# Reading the interface between a minibinder and a Rieske protein

The starting design is a 69-residue minibinder of three helices, set against a Rieske (2Fe-2S) protein from the Terrabacteria group. All structures and binding outcomes here are computer predictions, not measurements.

Target sequence: MAGVRHRPASSTLVSVAVEYRVGPLDLIPERGGILAVAGDVEVGVFRLGGELRAYENRCRHQGGPVCTGEILGRYEAVLEPDGTIAGERVVDAEPRLVCPWHGWEYDLATGRCASDRRFSLKRYQVSVREGDVYVHV

Starting design: DKEYKKKAKRAERIMYKLFHIFKILKDKKLVNIYRLYNYIFLQYKAQGDYKKAYETFLEFIERVKKHLQ

In silico complex, binder last:
């Protein structure tokens, strides 16, 4: 019986993703976020371009509370062909989540580490129902 | 190679301490200078190019000195 007596939690001991209510959508500002506890993990839920992203509050460097960090525009060097720095620019359209411990940066849109693309923040599914935000862990 | 790996590790610790100091000072320019050079430093470190990582640290220090003048 695939959990269909009446409610999804009823019929089996099968491990499934658990949905946690985080709060009203209106609490999450554009280019900002909130922290929530979803079971055993702390997650940051962010809004960017009207879409939500949820990441574990655990930096891939040493486990720092990355989701408490500042959200800043991408700051990049402009290089000469020989690799020397010619200048600097800000790309505001590409915000970075900057870990407060050691300044590791992650693309807010994807959670990928900026300096080493092999690493990403752990990402969770997020949904909205009737104005409330849910994270799936 | 081995020598530069040790130098880069020491440099990394110094950069972290400066990052903390820059945040206490609330100097946005210094924080952005850190962000730029830390990003480049970490890219070279991830590639195993410890000599270039260390050279990036030296450039960072000079850039910070220039800003403070």
């Amino acid at each position: 019986m695939a959990g269909v007596r009446h409610r999804p939690a009823s019929s089996t001991l099968v491990s499934v993703a658990v949905e946690y209510r985080v709060g009203p959508l209106d609490l999450i500002p554009e280019r900002g976020g909130i922290l929530a506890v979803a079971g055993d993990v702390e997650v940051g839920v962010f809004r960017l371009g009207g879409e939500l992203r949820a990441y574990e509050n655990r930096c891939r460097h040493q486990g720092g509370p990355v989701c408490t960090g500042e959200i800043l525009g991408r700051y990049e060097a402009v290089l000469e062909p020989d690799g020397t720095i010619a200048g600097e620019r800000v790309v505001d359209a590409e915000p970075r989540l900057v870990c407060p411990w050691h300044g590791w940066e992650y693309d807010l849109a994807t959670g990928r580490c900026a300096s080493d693309r092999r690493f990403s923040l752990k990402r969770y599914q997020v949904s909205v129902r009737e104005g409330d935000v849910y994270v799936h862990v | 190679d081995k020598e530069y790996k040790k130098k880069a590790k020491r440099a990394e610790r110094i950069m972290y301490k400066l990052f903390h100091i820059f945040k206490i000072l609330k100097d946005k320019k210094l924080v952005n200078i850190y962000r730029l050079y830390n990003y480049i430093f970490l890219q070279y470190k991830a590639q195993g190019d410890y000599k270039k990582a260390y050279e990036t640290f030296l450039e960072f220090i000079e850039r910070v000195k220039k800003h403070l003048q």

Helix 2 supplies most of the interface. Its Arg35 forms a salt bridge with target Glu105, Leu36 lies against target Tyr75, Glu76 and Ala77, and Tyr34 and Asn38 hydrogen-bond to the backbone of target His102. From helix 1, Tyr16, Phe19 and Lys23 meet the target loop spanning Pro100 to His102. Binder Lys29 and, from helix 3, Arg63 pair with target Glu88.

Each step alters the binder and is compared with the reference, the best design so far.

## 1. Phe19→Met

With Phe19→Met in place, the binder is predicted to fall far short of the reference. The phenyl ring rests against target Trp101, His102 and Gly103, whereas methionine reaches only His102, and binder Lys29 loses its salt bridge. A flexible chain probably covers this loop less well than a flat ring.

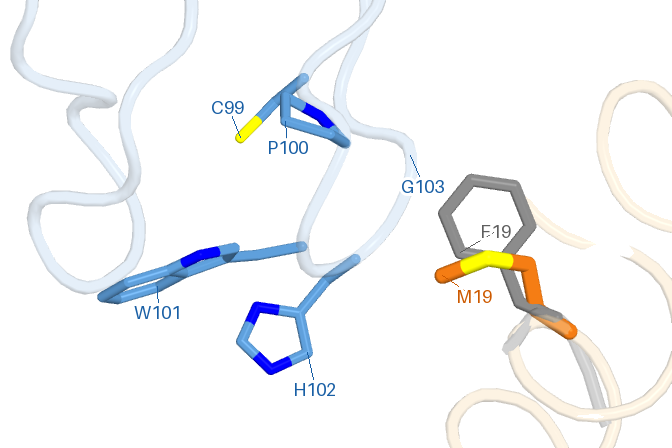
Phe19→Met beside target Trp101, His102 and Gly103, with the old side chain gray, the new one orange and target residues blue. Here and below, any dashes link polar atoms that lie close in one sampled model; a bond that most other predictions lack is treated as absent in the text.

## 2. Glu59→Phe

For Glu59→Phe, the prediction is essentially no change in binding. Neither side chain at this helix 3 position makes lasting contact with the target, and Glu59 stays.

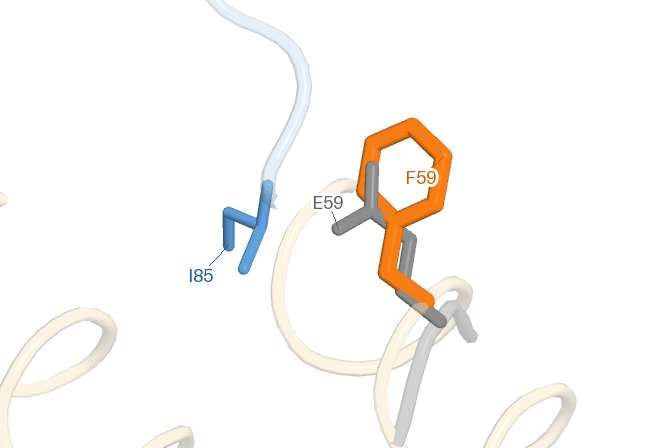
Glu59→Phe, shown with target Ile85.

## 3. Arg35→Glu, Ala46→Lys, Arg63→Ala

Together, these substitutions sharply lower predicted affinity, and the binder can no longer be placed reliably. Both arginines had paired with target glutamates, and Glu35 would face the like charge of target Glu105. Lost charge pairing is a plausible cause, though no substitution is isolated.

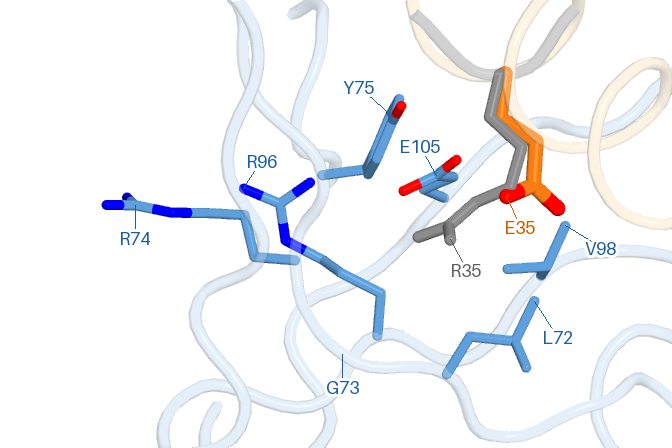
Arg35→Glu, overlaid on the earlier pose, with target Leu72, Gly73 and Glu105.

## 4. Tyr16→Thr, Asn32→Tyr, Leu36→Val

Following these substitutions, the target is expected to be bound less well than by the reference. Position 32 still meets target Tyr75, but Thr16 loses target His61, and Val36 loses target Glu76 and Ala77. Binder Arg63 also gives up its salt bridge. The two shorter side chains seem to lack the necessary reach.

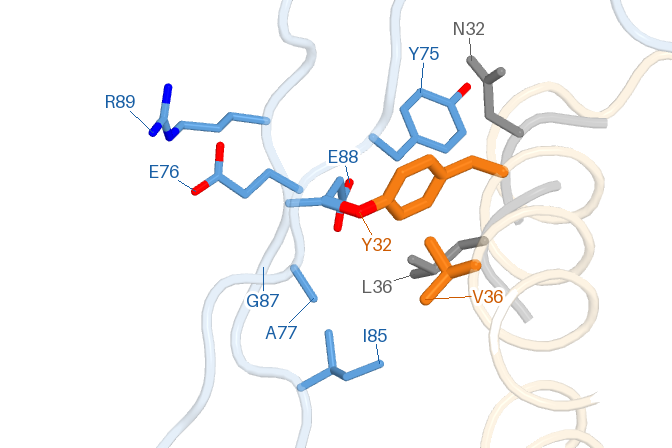
Leu36→Val and Asn32→Tyr near target Tyr75, Glu76 and Ala77.

## 5. Tyr39→Arg

Modelling suggests that, upon Tyr39→Arg, the binder gains affinity. On helix 2, arginine keeps the tyrosine's contacts with target Ala114 and Ser115, and adds a salt bridge to target Glu76 and a hydrogen bond to the backbone of target Tyr75. These apparently outweigh the nearby positive charge of target Arg96 and a loosened contact between binder Ala46 and target Asp116. This design becomes the reference.

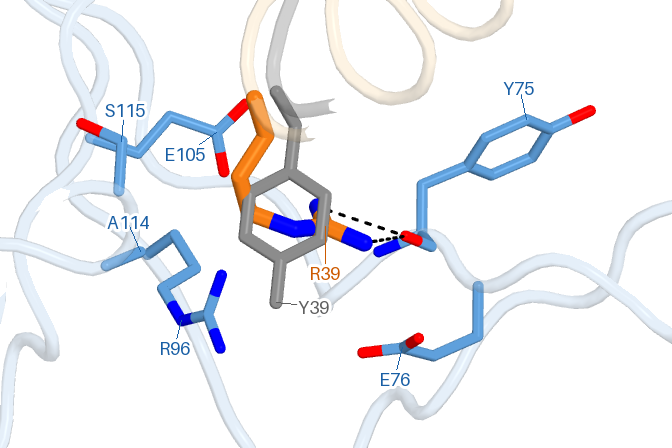
Tyr39→Arg among target Tyr75, Glu76, Arg96, Ala114 and Ser115.

## 6. Tyr16→Asp, Phe19→Tyr, Arg63→Val

With these three in place, the binder is predicted to perform far below the reference. Tyr19 preserves the ring's contacts, but Asp16 no longer reaches target His61, and Val63 cannot pair with target Glu88. The contacts point toward positions 16 and 63, without proving the extra hydroxyl at 19 harmless.

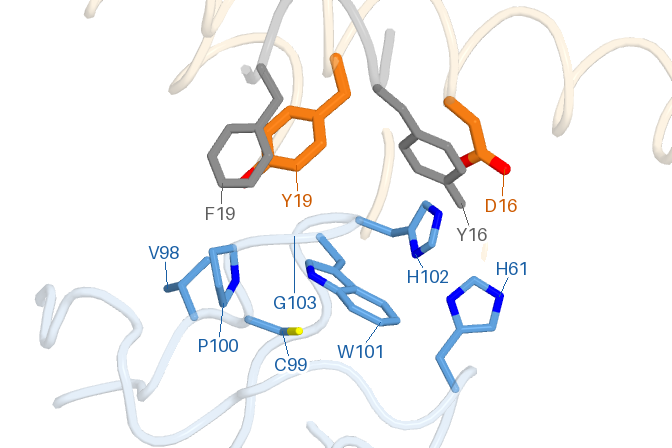
Phe19→Tyr and Tyr16→Asp with target His61, Trp101 and His102.

## 7. Lys23→Phe, Asn38→Gln, Leu42→Val

The prediction for this trio is greatly reduced binding. Phe23 lies against target Glu70 and Pro100 but cannot supply lysine's hydrogen bond to the Pro100 backbone. Gln38 loses the bond to target His102, and the shorter Val42 only grazes target Trp104 and Ser115. The new packing apparently cannot repay these losses.

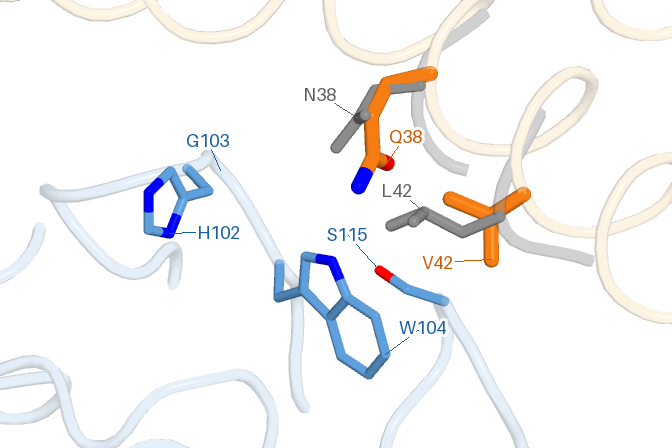
Asn38→Gln and Leu42→Val with target His102, Trp104 and Ser115.

## 8. Ala46→Ser

Ala46→Ser leaves predicted affinity about where it is. Both small side chains sit at the interface rim, just brushing target Asp116 and Arg118, and the hydroxyl finds no steady partner. The reference is unchanged.

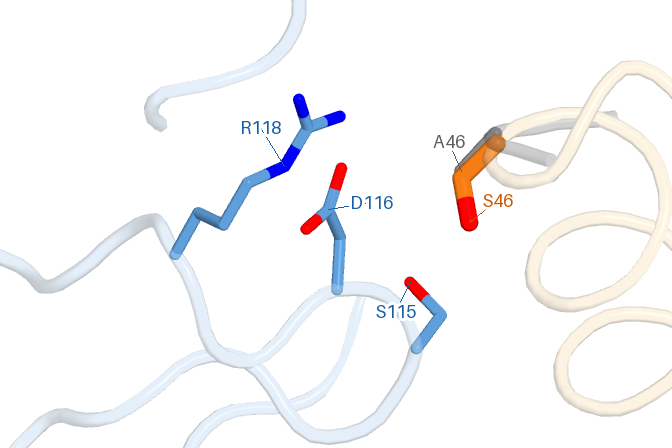
Ala46→Ser near target Ser115, Asp116 and Arg118.

## 9. Tyr37→Phe, Gln43→Glu, Ala46→Leu

After these substitutions, the target is expected to be held less tightly. Phe37 still covers target Ile85, and Leu46 adds little. Glu43, however, loses hold of target Ser115, as do binder Arg39 and Leu42. A negative charge may be unwelcome beside a loop that carries target Asp116.

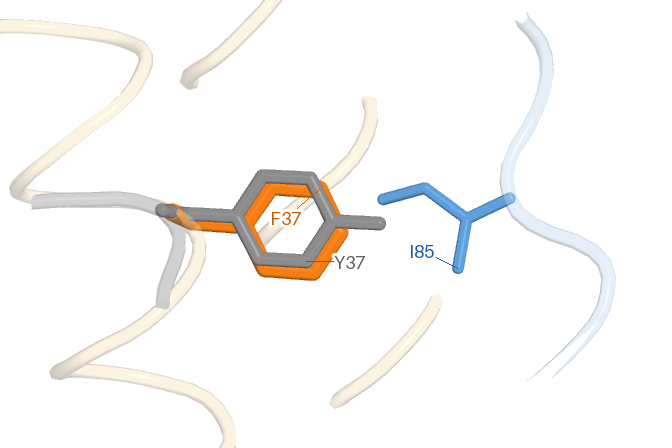
Tyr37→Phe beside target Ile85.

## 10. Tyr16→Phe, Ile33→Arg, Gln43→Asn

Modelling suggests that this combination costs the binder much of its affinity. Arg33 gains a salt bridge to target Glu88, but binder Arg63 loses its own, so one pairing merely replaces another. Meanwhile Phe16 loses target His61, the shorter Asn43 loses target Ser115, and binder Asn38 drops its hydrogen bond.

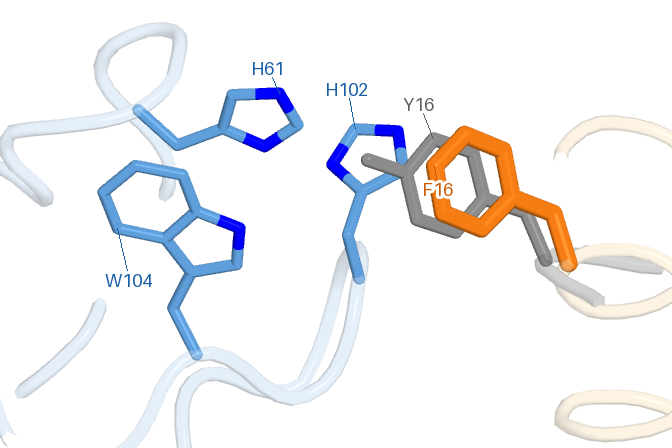
Tyr16→Phe with target His61, His102 and Trp104.

## 11. Phe19→Leu

With Phe19→Leu in place, the binder trails far behind the reference in predicted binding. Leucine only skims target Trp101 and misses His102 and Gly103. Taken with step 1, this suggests that hydrophobicity is not enough here: the loop favors a broad aromatic face.

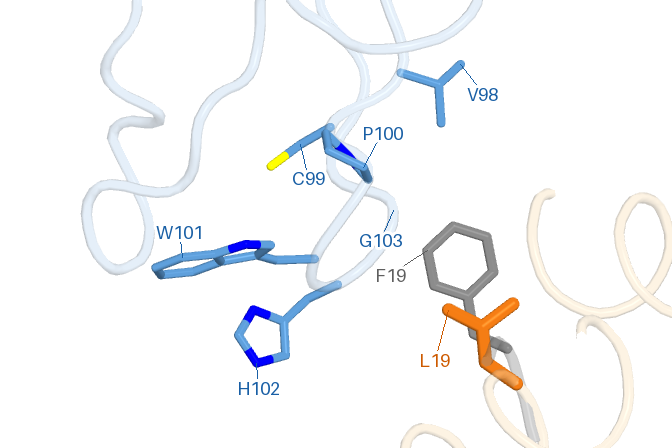
Phe19→Leu beside target Trp101, His102 and Gly103.

## 12. Arg35→Ile, Tyr37→Leu, Asn38→His

For this set, the prediction is much weaker binding. Ile35 still touches target Val98 and Glu105, but can form neither the salt bridge nor arginine's hydrogen bond to the backbone of target Gly73. Leu37 hardly reaches target Ile85. His38 preserves the bond to target His102, making the other two likelier causes.

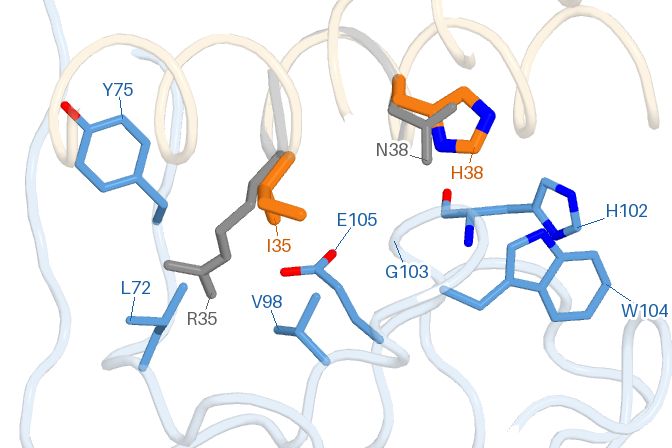
Arg35→Ile and Asn38→His with target Val98, His102 and Glu105.

## 13. Tyr16→Arg

Tyr16→Arg lowers predicted affinity. Arginine stays against target His102 and trades packing on target His61 for a hydrogen bond to it. That bond seems worth less than the fit of a tyrosine against both histidines.

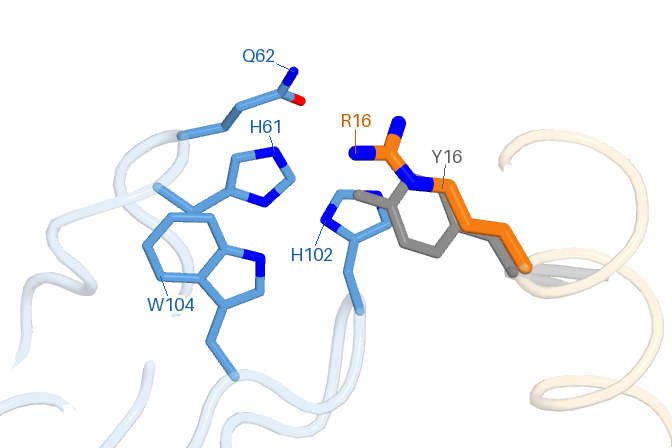
Tyr16→Arg with target His61 and His102.

## 14. Ile33→Val, Leu36→Asp, Arg63→Leu

Following these substitutions, the target is expected to be bound far more weakly, and no trustworthy binding arrangement emerges. Ile33 had contributed little contact. Asp36 would put a negative charge where leucine lay against target Glu76 and Glu88, just as Leu63 removes a positive partner for Glu88, so repulsion is a reasonable guess.

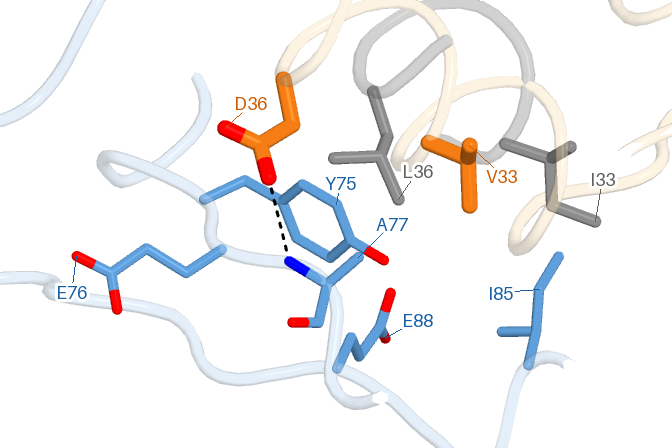
Leu36→Asp and Ile33→Val with target Tyr75, Glu76 and Glu88.

## 15. Phe19→Tyr, Asn38→Gln, Arg63→Tyr

Modelling suggests that the binder loses affinity with these three. Tyr19 keeps the loop contacts, and Gln38 hydrogen-bonds to the backbone of target His102 and Gly103. Tyr63, however, exchanges the salt bridge with target Glu88 for contact with target Ile85, which may explain the decline.

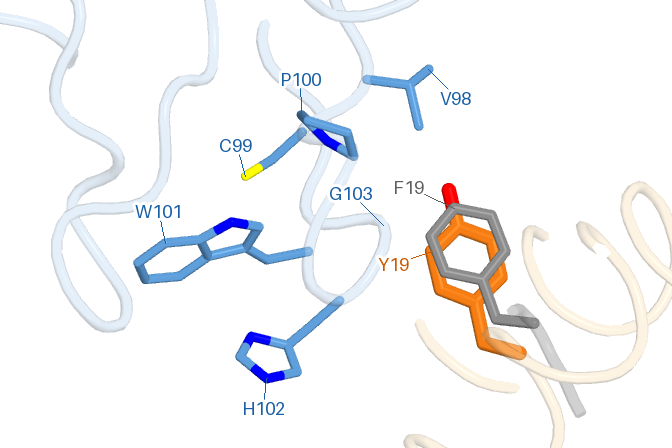
Phe19→Tyr beside target Trp101, His102 and Gly103.

## 16. Asn38→Leu, Ala46→Ser, His67→Tyr

With these substitutions in place, the binder is predicted to outperform the reference. Leu38 gives up the hydrogen bond to target His102 and settles against target Gly103, where the absence of a side chain may leave room for it. Ser46 meets target Asp116, while Tyr67 on helix 3 makes no lasting contact.

New hydrogen bonds also join binder Tyr16 to target Trp104, and binder Gln43 to the backbone of target Ala114. Ala46→Ser alone is neutral in step 8, but the gain cannot be assigned to any one substitution. All three are carried forward.

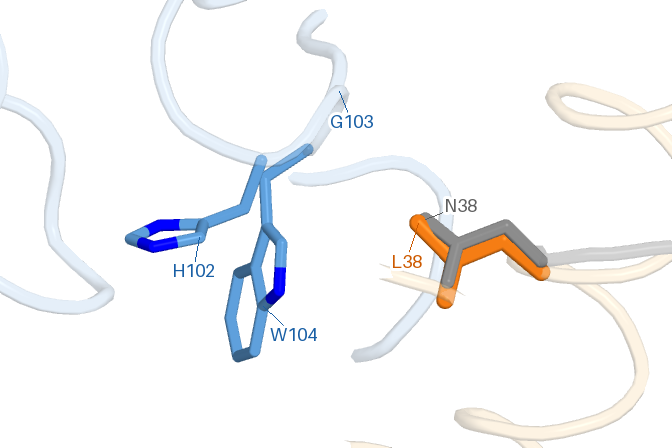
Asn38→Leu with target His102, Gly103 and Trp104.

## The resulting design

The best design combines Tyr39→Arg with Asn38→Leu, Ala46→Ser and His67→Tyr. Its interface is modelled with confidence, and its predicted binding is far better than at the start.

Final sequence: DKEYKKKAKRAERIMYKLFHIFKILKDKKLVNIYRLYLRIFLQYKSQGDYKKAYETFLEFIERVKKYLQ

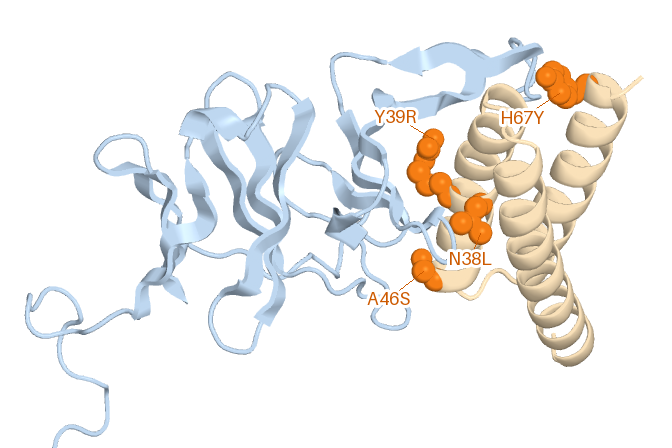
The whole final complex, with the target pale blue, the binder pale orange and the side chains that differ from the start as orange spheres.

## What this target wants

Around target His102, the predictions favor aromatic rings on binder helix 1. Phe19 has the clearest support, since both methionine and leucine do far worse. Tyr16 beats arginine, and no replacement tried packs against both target histidines.

Along the target's acidic strands, they favor long, positive side chains: binder Arg35 for target Glu105, binder Arg63 for target Glu88, and binder Arg39, which retains its bond to the target Tyr75 backbone in the final model, though not its salt bridge. Of these, only Arg39 is tested alone.

Elsewhere on helix 2, combined substitutions suggest leucines at 36, 38 and 42, an aromatic ring at 37 and glutamine at 43. Binder positions 46 and 59 appear more tolerant. The predictions argue against removing the helix 1 rings, shortening the packing side chains, or placing negative charges opposite the target's glutamates.